The target is RNA polymerase subunit sigma-70 from Actinomycetes, possibly a single domain of it.

Target sequence: MARGYQREFEEFVRRASDRLVRTAYLLSGDRGHAEDIAQTALLRTARRWRAARRDPDAYARRVVVNLTKDRWRGLSRQPAEAVLDVDVAVPVHDGLAERDELLRAVRLLPAGQQAVLVLRYFDDLSVADTAAALGCSAGTVKSQTARALDRLRSALIEKENADVDR

Starting minibinder: MLLKLIDFLIENHDKEPEELKKEFIKFAKENKEYYISHPKSPYGYNREGQGLTAEELVKIVKE

Predicted starting complex, target first:
Amino acid sequence: MARGYQREFEEFVRRASDRLVRTAYLLSGDRGHAEDIAQTALLRTARRWRAARRDPDAYARRVVVNLTKDRWRGLSRQPAEAVLDVDVAVPVHDGLAERDELLRAVRLLPAGQQAVLVLRYFDDLSVADTAAALGCSAGTVKSQTARALDRLRSALIEKENADVDR
Amino acid sequence: MLLKLIDFLIENHDKEPEELKKEFIKFAKENKEYYISHPKSPYGYNREGQGLTAEELVKIVKE
């Protein structure tokens, strides 16, 4: 019984860990913290594996979402400064500059709107699954998605105009 | 191109993942010169192995 759970959990870790790190990275903006967040989510999933094993991806994802909210609430200028060392955004890669620009715009959104965009469009979750992960209604996910996309569009238009001015 | 992508997402914000993928393929074919030239486009960022990879998208839009 316990050994069966251990093997089952280990298989889950192998298939899901990279995605959890990616989700944590997209929500936190820092690769080092993202790995710690994903590891914490996996450990909490292991502690509750009996309950979590029915849908461990959803369980672990919810832990990641909650941990990124705590880090955002706990962030002051100090943690953000340490996290945001600009060497992470090395501008030498084709297509990566646009990815960094998109991520910067997303990070200026309210935390709930950031989470909705990440879960809906980077993790490919349905409205219902996104609502479950965030602990809110499907109507809230829909309204926040629309507002997030409008704000993102406006931010990108302003950025495009600044780049053209040169 | 990012603005076109955002407009696409706004127009399709109510679509579920399977339908959104089909609509995105249509969008990508309408913009194939961009996706051929920028194989690591923002759409599909961090989705390797989960959905439509950059390599799969380039193959699809060249068809």

Every structure and binding outcome here came from computation, with no experimental measurement behind it.

## Round 1: Q50F

Q50, in the binder's third helix, rested against target R19 before it was replaced with phenylalanine. The variant ranked higher than the starting design and became the parent. F50 lay beside target D124 instead and hydrogen-bonded to it through its backbone. That bond needs no aromatic ring, so the benefit may have come from a change in how the helix sat on the target.

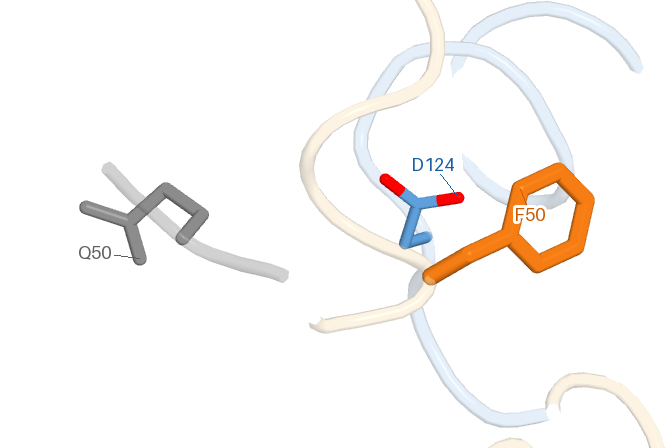
Q50F near target D124, with the old binder laid onto the new pose, the old side chain in gray, the new one in orange and target residues in blue. Each close-up shows one of several predicted models, with close polar atoms joined by dashes; the discussion ignores those that don't recur across predictions.

## Round 2: L9V and N46F

Binder L9, in the first helix, lay against target Y121 and L149, while N46, in the third, only grazed target R22 and F122. Replacing both was predicted to diminish binding sharply, and the parent was kept. The variant could not be placed reliably on the target. Valine may have been too short or phenylalanine too bulky, but this round could not separate the two.

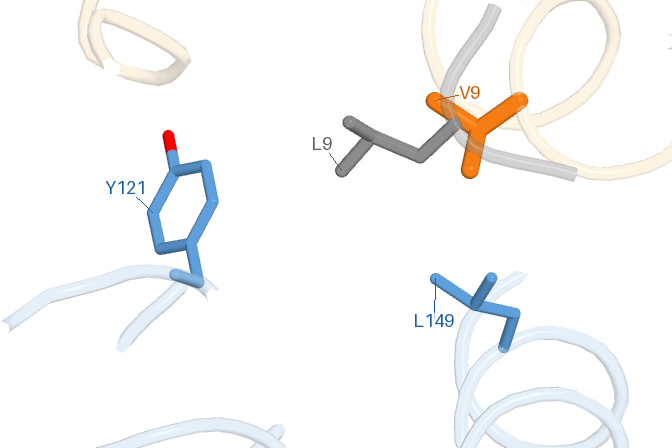
L9V with target Y121 and L149.

## Round 3: L20K

Lysine replaced L20, a leucine in the binder's second helix that leaned on target Y121. The modelled interaction got much weaker, so the replacement was dropped. No dependable complex emerged. One plausible reason is that a positive charge was poorly suited to a site beside the tyrosine ring and close to target R120.

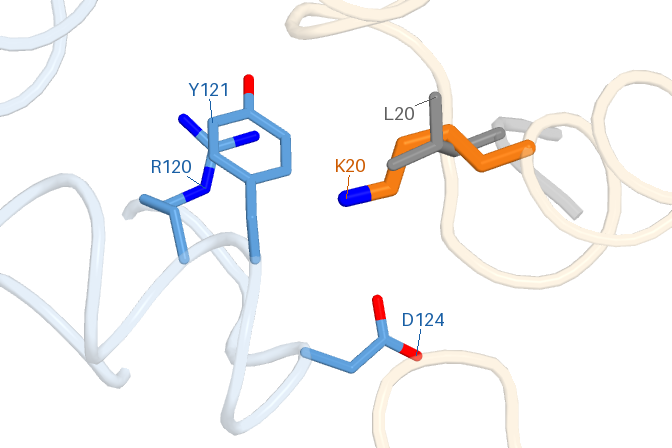
L20K with target R120, Y121 and D124.

## Round 4: H13K and N46F

H13, in the loop after the binder's first helix, hydrogen-bonded through its backbone to target R120. It became lysine, and N46, at the fringe of target R22 and F122, became phenylalanine. The pair ranked higher, and both replacements were carried forward.

K13 kept the backbone bond and also reached target A146. F46 settled against target L102, Y121 and F122, and its binder neighbor Y45 picked up target L26. Covering that hydrophobic patch with a nonpolar ring probably helped, although the lysine could have shared the credit. The result also shifted suspicion for round 2 toward L9V.

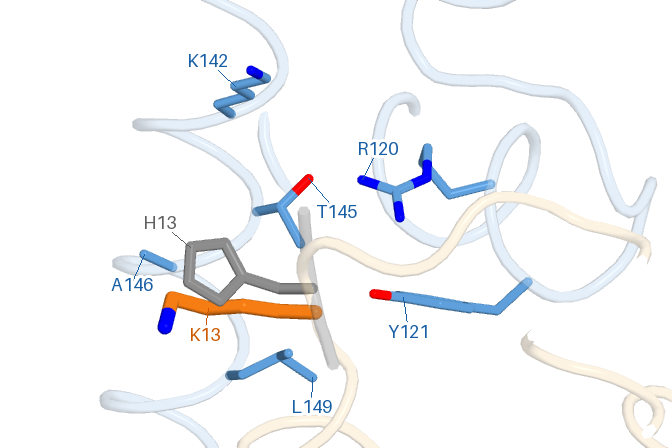
H13K with target R120, Y121, K142, T145, A146 and L149.

## Round 5: S41N and F46L

Binder S41 was a loop residue with no lasting contact with the target, and F46 covered target L102, Y121 and F122. Their replacement with asparagine and leucine was predicted to boost binding, making this variant the parent. N41 also stayed clear of the target, and L46 kept the same partners as the ring. Leucine may have fitted the patch more comfortably, or asparagine may have steadied the loop, but the contacts did not account for the gain.

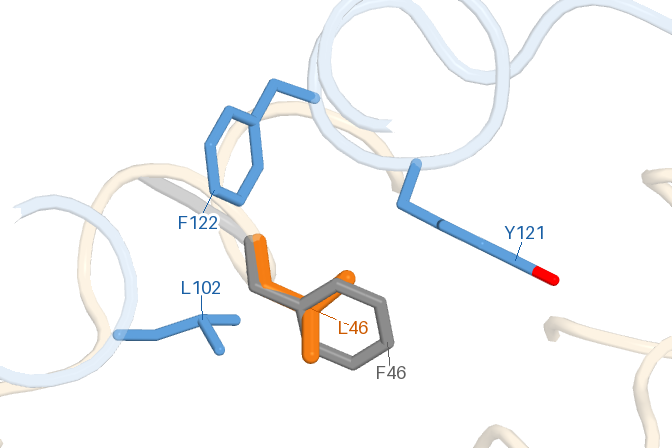
F46L with target L102, Y121 and F122.

## Round 6: L9V

This time binder L9, still against target Y121 and L149, was the only residue replaced. The valine variant ranked far lower and was discarded. It had no trustworthy binding pose, so L9V was damaging by itself and could have explained round 2. Valine is shorter than leucine and branches next to the backbone, which probably cost it both reach and helical stability.

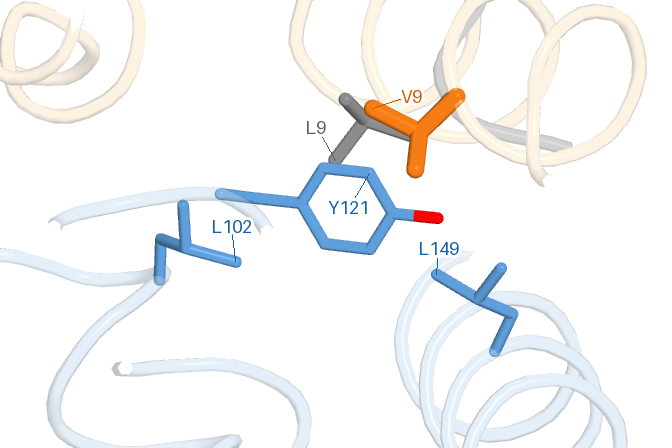
L9V with target L102, Y121 and L149.

## Round 7: K13R and L20Q

Binder K13 held its backbone bond to target R120 and touched A146, while binder L20 met target Y121. With arginine and glutamine in their places, the ranking was essentially unchanged, and the parent stayed.

R13 kept the lysine's contacts and added target L149. Q20 merely brushed target R120, Y121 and D124, and binder P17 lost target L125. A gain at one position may have offset a loss at the other. Still, a neutral polar residue was tolerated at position 20 in this pairing, suggesting that charge had been the problem with L20K.

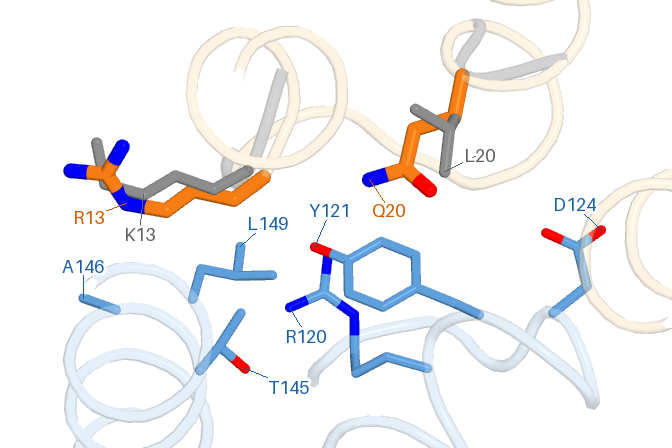
K13R and L20Q with target R120, Y121, D124, T145, A146 and L149.

## Round 8: I6E

I6, in the binder's first helix, nestled against target L152 and R153. Glutamate there was predicted to diminish binding severely and was not kept. The complex could no longer be modelled with confidence. Although R153 might have seemed a partner for an acid, the isoleucine probably used the arginine's hydrocarbon stem, along with L152, as a nonpolar surface where a carboxylate would be costly to bury.

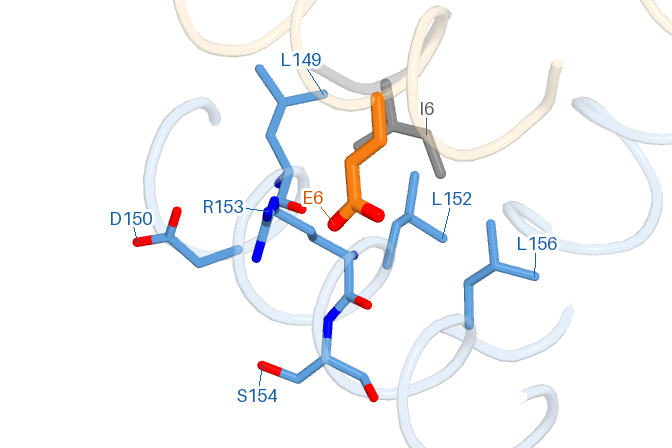
I6E laid onto the parent's pose, with target L149, D150, L152, R153, S154 and L156.

## Round 9: I6D and D7E

Aspartate replaced binder I6, the contact for target L152 and R153, and glutamate replaced binder D7, which touched R153 and formed a salt bridge with it. Again the modelled interaction got much weaker, leaving the parent in place. No reliable pose was found. D7E preserved the charge, whereas I6D repeated the acid substitution of round 8, so position 6 was the likelier cause.

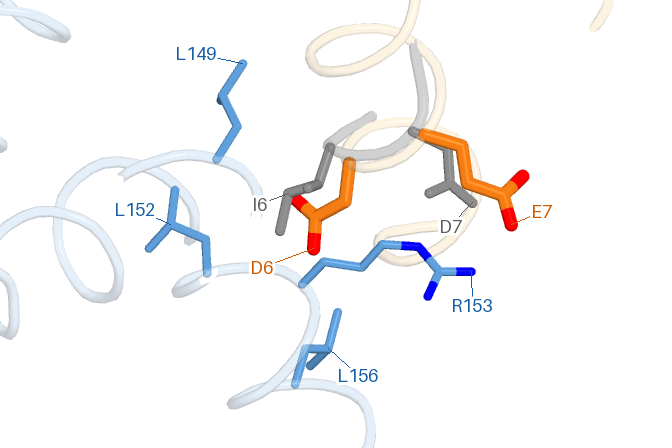
I6D and D7E laid onto the parent's pose, with target L149, L152, R153 and L156.

## Round 10: L9I and Y45F

Binder L9, against target Y121 and L149, became isoleucine, and Y45, in the third helix, became phenylalanine. The tyrosine had touched target L26, D100, L103 and F122, with its backbone hydrogen-bonded to R22 and D100. This variant ranked far below the parent and was set aside.

I9 kept the leucine's partners, but F45 lost the hydrogen bonds and lay against target L102, Y121 and F122, the patch used by binder L46. L46 lost L102 and F122, and binder G44 lost its backbone bond to target D100, while binder L3 gained target I157. Removing the hydroxyl may have let the ring slide into the more hydrophobic site and displace the helix. Isoleucine branches as valine does, however, so L9I could also have contributed.

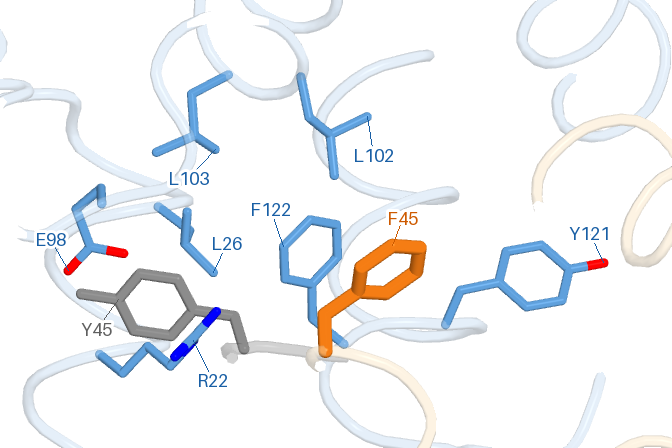
Y45F with target R22, L26, E98, L102, L103, Y121 and F122.

## Round 11: L9M and L20G

Both binder leucines bordered target Y121, and L9 also met target L149. Changing them to methionine and glycine was predicted to diminish binding, and neither change was retained.

M9 kept its partners, reached target L102 and made a backbone hydrogen bond to Y121, and binder Y43 also gained L102. G20 had no sustained contact, and binder P17 lost target L125. Glycine seemed the likelier liability, since it removed the side chain and tends to loosen helices, but methionine was not tested alone.

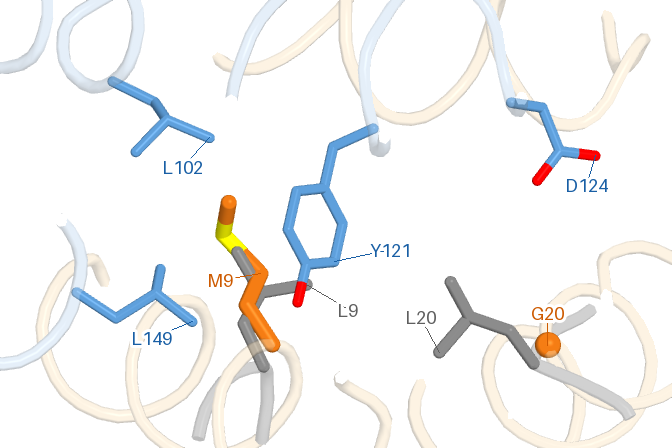
L9M and L20G with target L102, Y121, D124 and L149.

## Round 12: K13H and L46I

Binder K13, which contacted target R120 and A146, returned to histidine. Binder L46, spanning target L102, Y121 and F122, became isoleucine. The variant ranked lower, so the parent stood. H13 kept the backbone bond to R120 but lost A146, and I46 no longer touched Y121. Either loss of nonpolar contact might explain the decline.

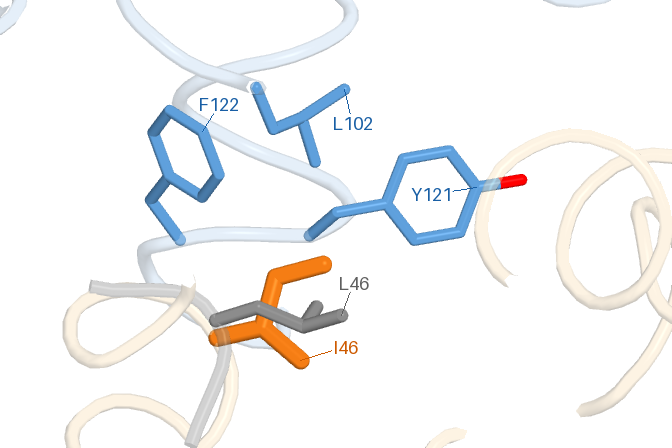
L46I with target L102, Y121 and F122.

## Round 13: L46S and F50V

Serine replaced binder L46 on the target's L102, Y121 and F122 patch, and valine replaced binder F50, which by now rested on target D124. The modelled interaction weakened greatly, and the pair was rejected.

S46 made no steady contact, and V50 only skimmed D124. Binder Y43 and G44 lost their hydrogen bonds to target E101 and D100, and binder P17 lost target L125, though binder L3 gained target I157. A small polar residue probably could not anchor the third helix on the patch, and the smaller side chain at position 50 may have added to the loss.

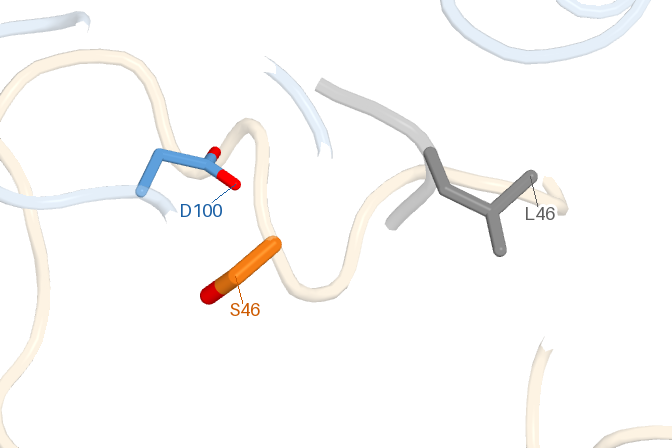
L46S with target D100, the old binder laid onto the new pose.

## Round 14: L46T and F50Y

The same binder residues, L46 on the hydrophobic patch and F50 on target D124, became threonine and tyrosine. This combination also ranked far lower and was not adopted. Y50 formed a backbone hydrogen bond to D124, but T46 did not engage the target, and the changes elsewhere matched round 13. Since position 50 remained aromatic this time, the loss of leucine at 46 was the most plausible shared cause.

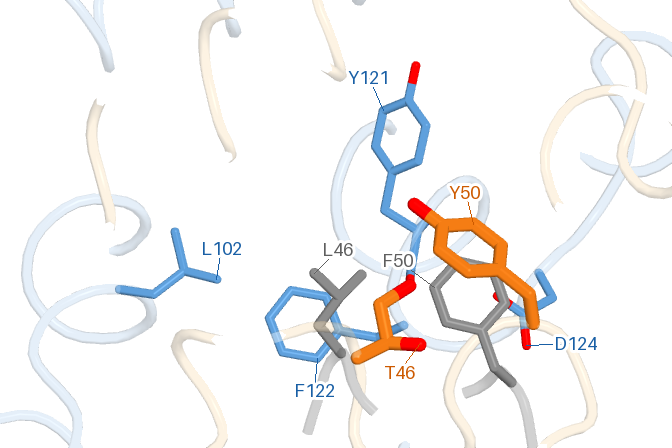
L46T and F50Y with target L102, Y121, F122 and D124.

## Round 15: L2M

L2, near the start of the binder's first helix, touched target E101, L102 and L156. Methionine in its place was predicted to boost binding, and the variant became the parent. M2 retained E101 and L156 but not L102, and binder P17 lost target L125. The contacts therefore offered no explanation, although a flexible, unbranched side chain may have fitted this site with less strain.

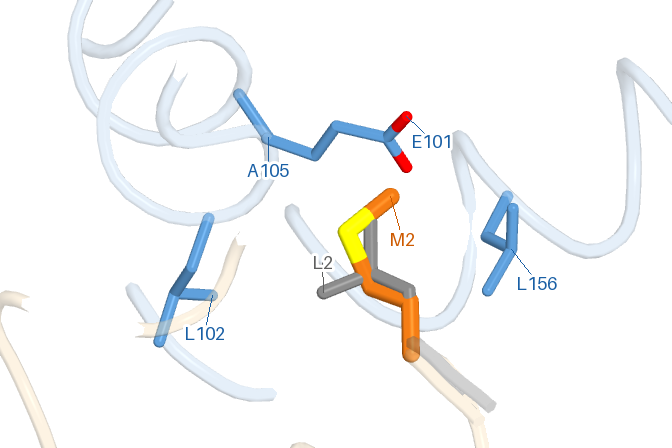
L2M with target E101, L102, A105 and L156.

## Round 16: P17Q

Glutamine replaced P17, which sat early in the binder's second helix against target D124 and S126. The modelled interaction stayed about the same, and the parent was retained. Q17 touched only S126, while binder E16 gained contact with that serine and a hydrogen bond to the backbone of target V127. Binder K13 lost both R120 and A146 on the target, so the gains and losses may have cancelled.

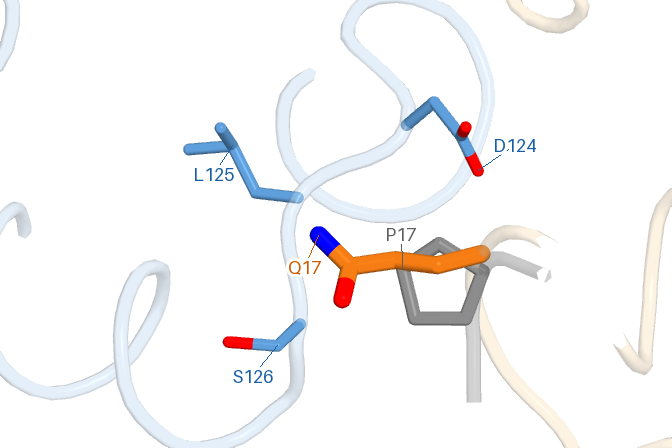
P17Q with target D124, L125 and S126.

## Round 17: I10M and G49N

Binder I10, in the first helix, lay against target L149 and R153, and G49, in the third, lightly touched target R22, Y121, F122 and D124. With methionine and asparagine substituted, the design ranked far lower, and both were dropped.

M10 kept the same partners, whereas N49 had no persistent contact. Binder P42 lost its contact and backbone hydrogen bond with target E101, binder Y45 lost its bond to target R22, and binder L3 gained target I157. The losses clustered around the third helix, suggesting that glycine had allowed a close approach that asparagine blocked. An effect of I10M could not be excluded.

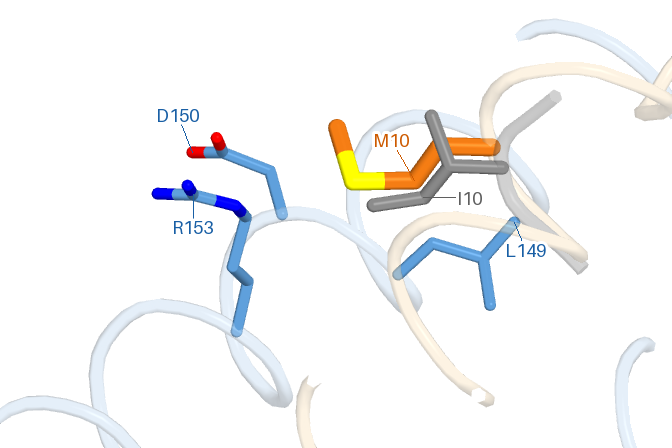
I10M with target L149, D150 and R153.

## The resulting design

The best design was the parent from round 15. It carried L2M, H13K, S41N, N46L and Q50F, ranked far higher than the start and had a confidently predicted interface.

Final minibinder: MMLKLIDFLIENKDKEPEELKKEFIKFAKENKEYYISHPKNPYGYLREGFGLTAEELVKIVKE

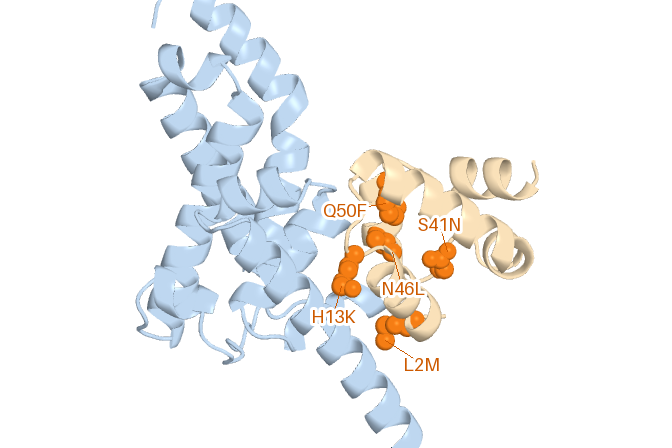
The whole final complex, with the target in pale blue, the binder in pale orange and side chains that differ from the start as orange spheres.

## What the predictions favored

The predictions favored a nonpolar face on the binder's first helix. M2, L3, I6, L9 and I10 covered target Y121, L149, L152, L156 and the stem of R153, while binder D7 paired with that arginine's charge. Position 6 appeared to need a hydrophobic side chain, and position 9 leucine's reach and shape.

In the third helix, the favored arrangement put binder L46 on target L102, Y121 and F122, with binder Y45 against target L26, D100, L103 and F122. The backbones of binder P42, G44 and Y45 supplied hydrogen bonds to target E101, D100 and R22, and binder E48 formed a salt bridge with R22. F50 helped when introduced, although it was not among the final steady contacts.

Between these regions, binder K13 reached target R120 and A146, and binder L20 met target Y121. This stretch was more forgiving, accepting glutamine at 17, or arginine at 13 together with glutamine at 20.

The clearest things to avoid were an acid at binder position 6, valine at 9 and lysine at 20. Paired replacements also argued against small polar residues at 46 and, less firmly, against removing the Y45 hydroxyl, placing glycine at 20 or enlarging G49.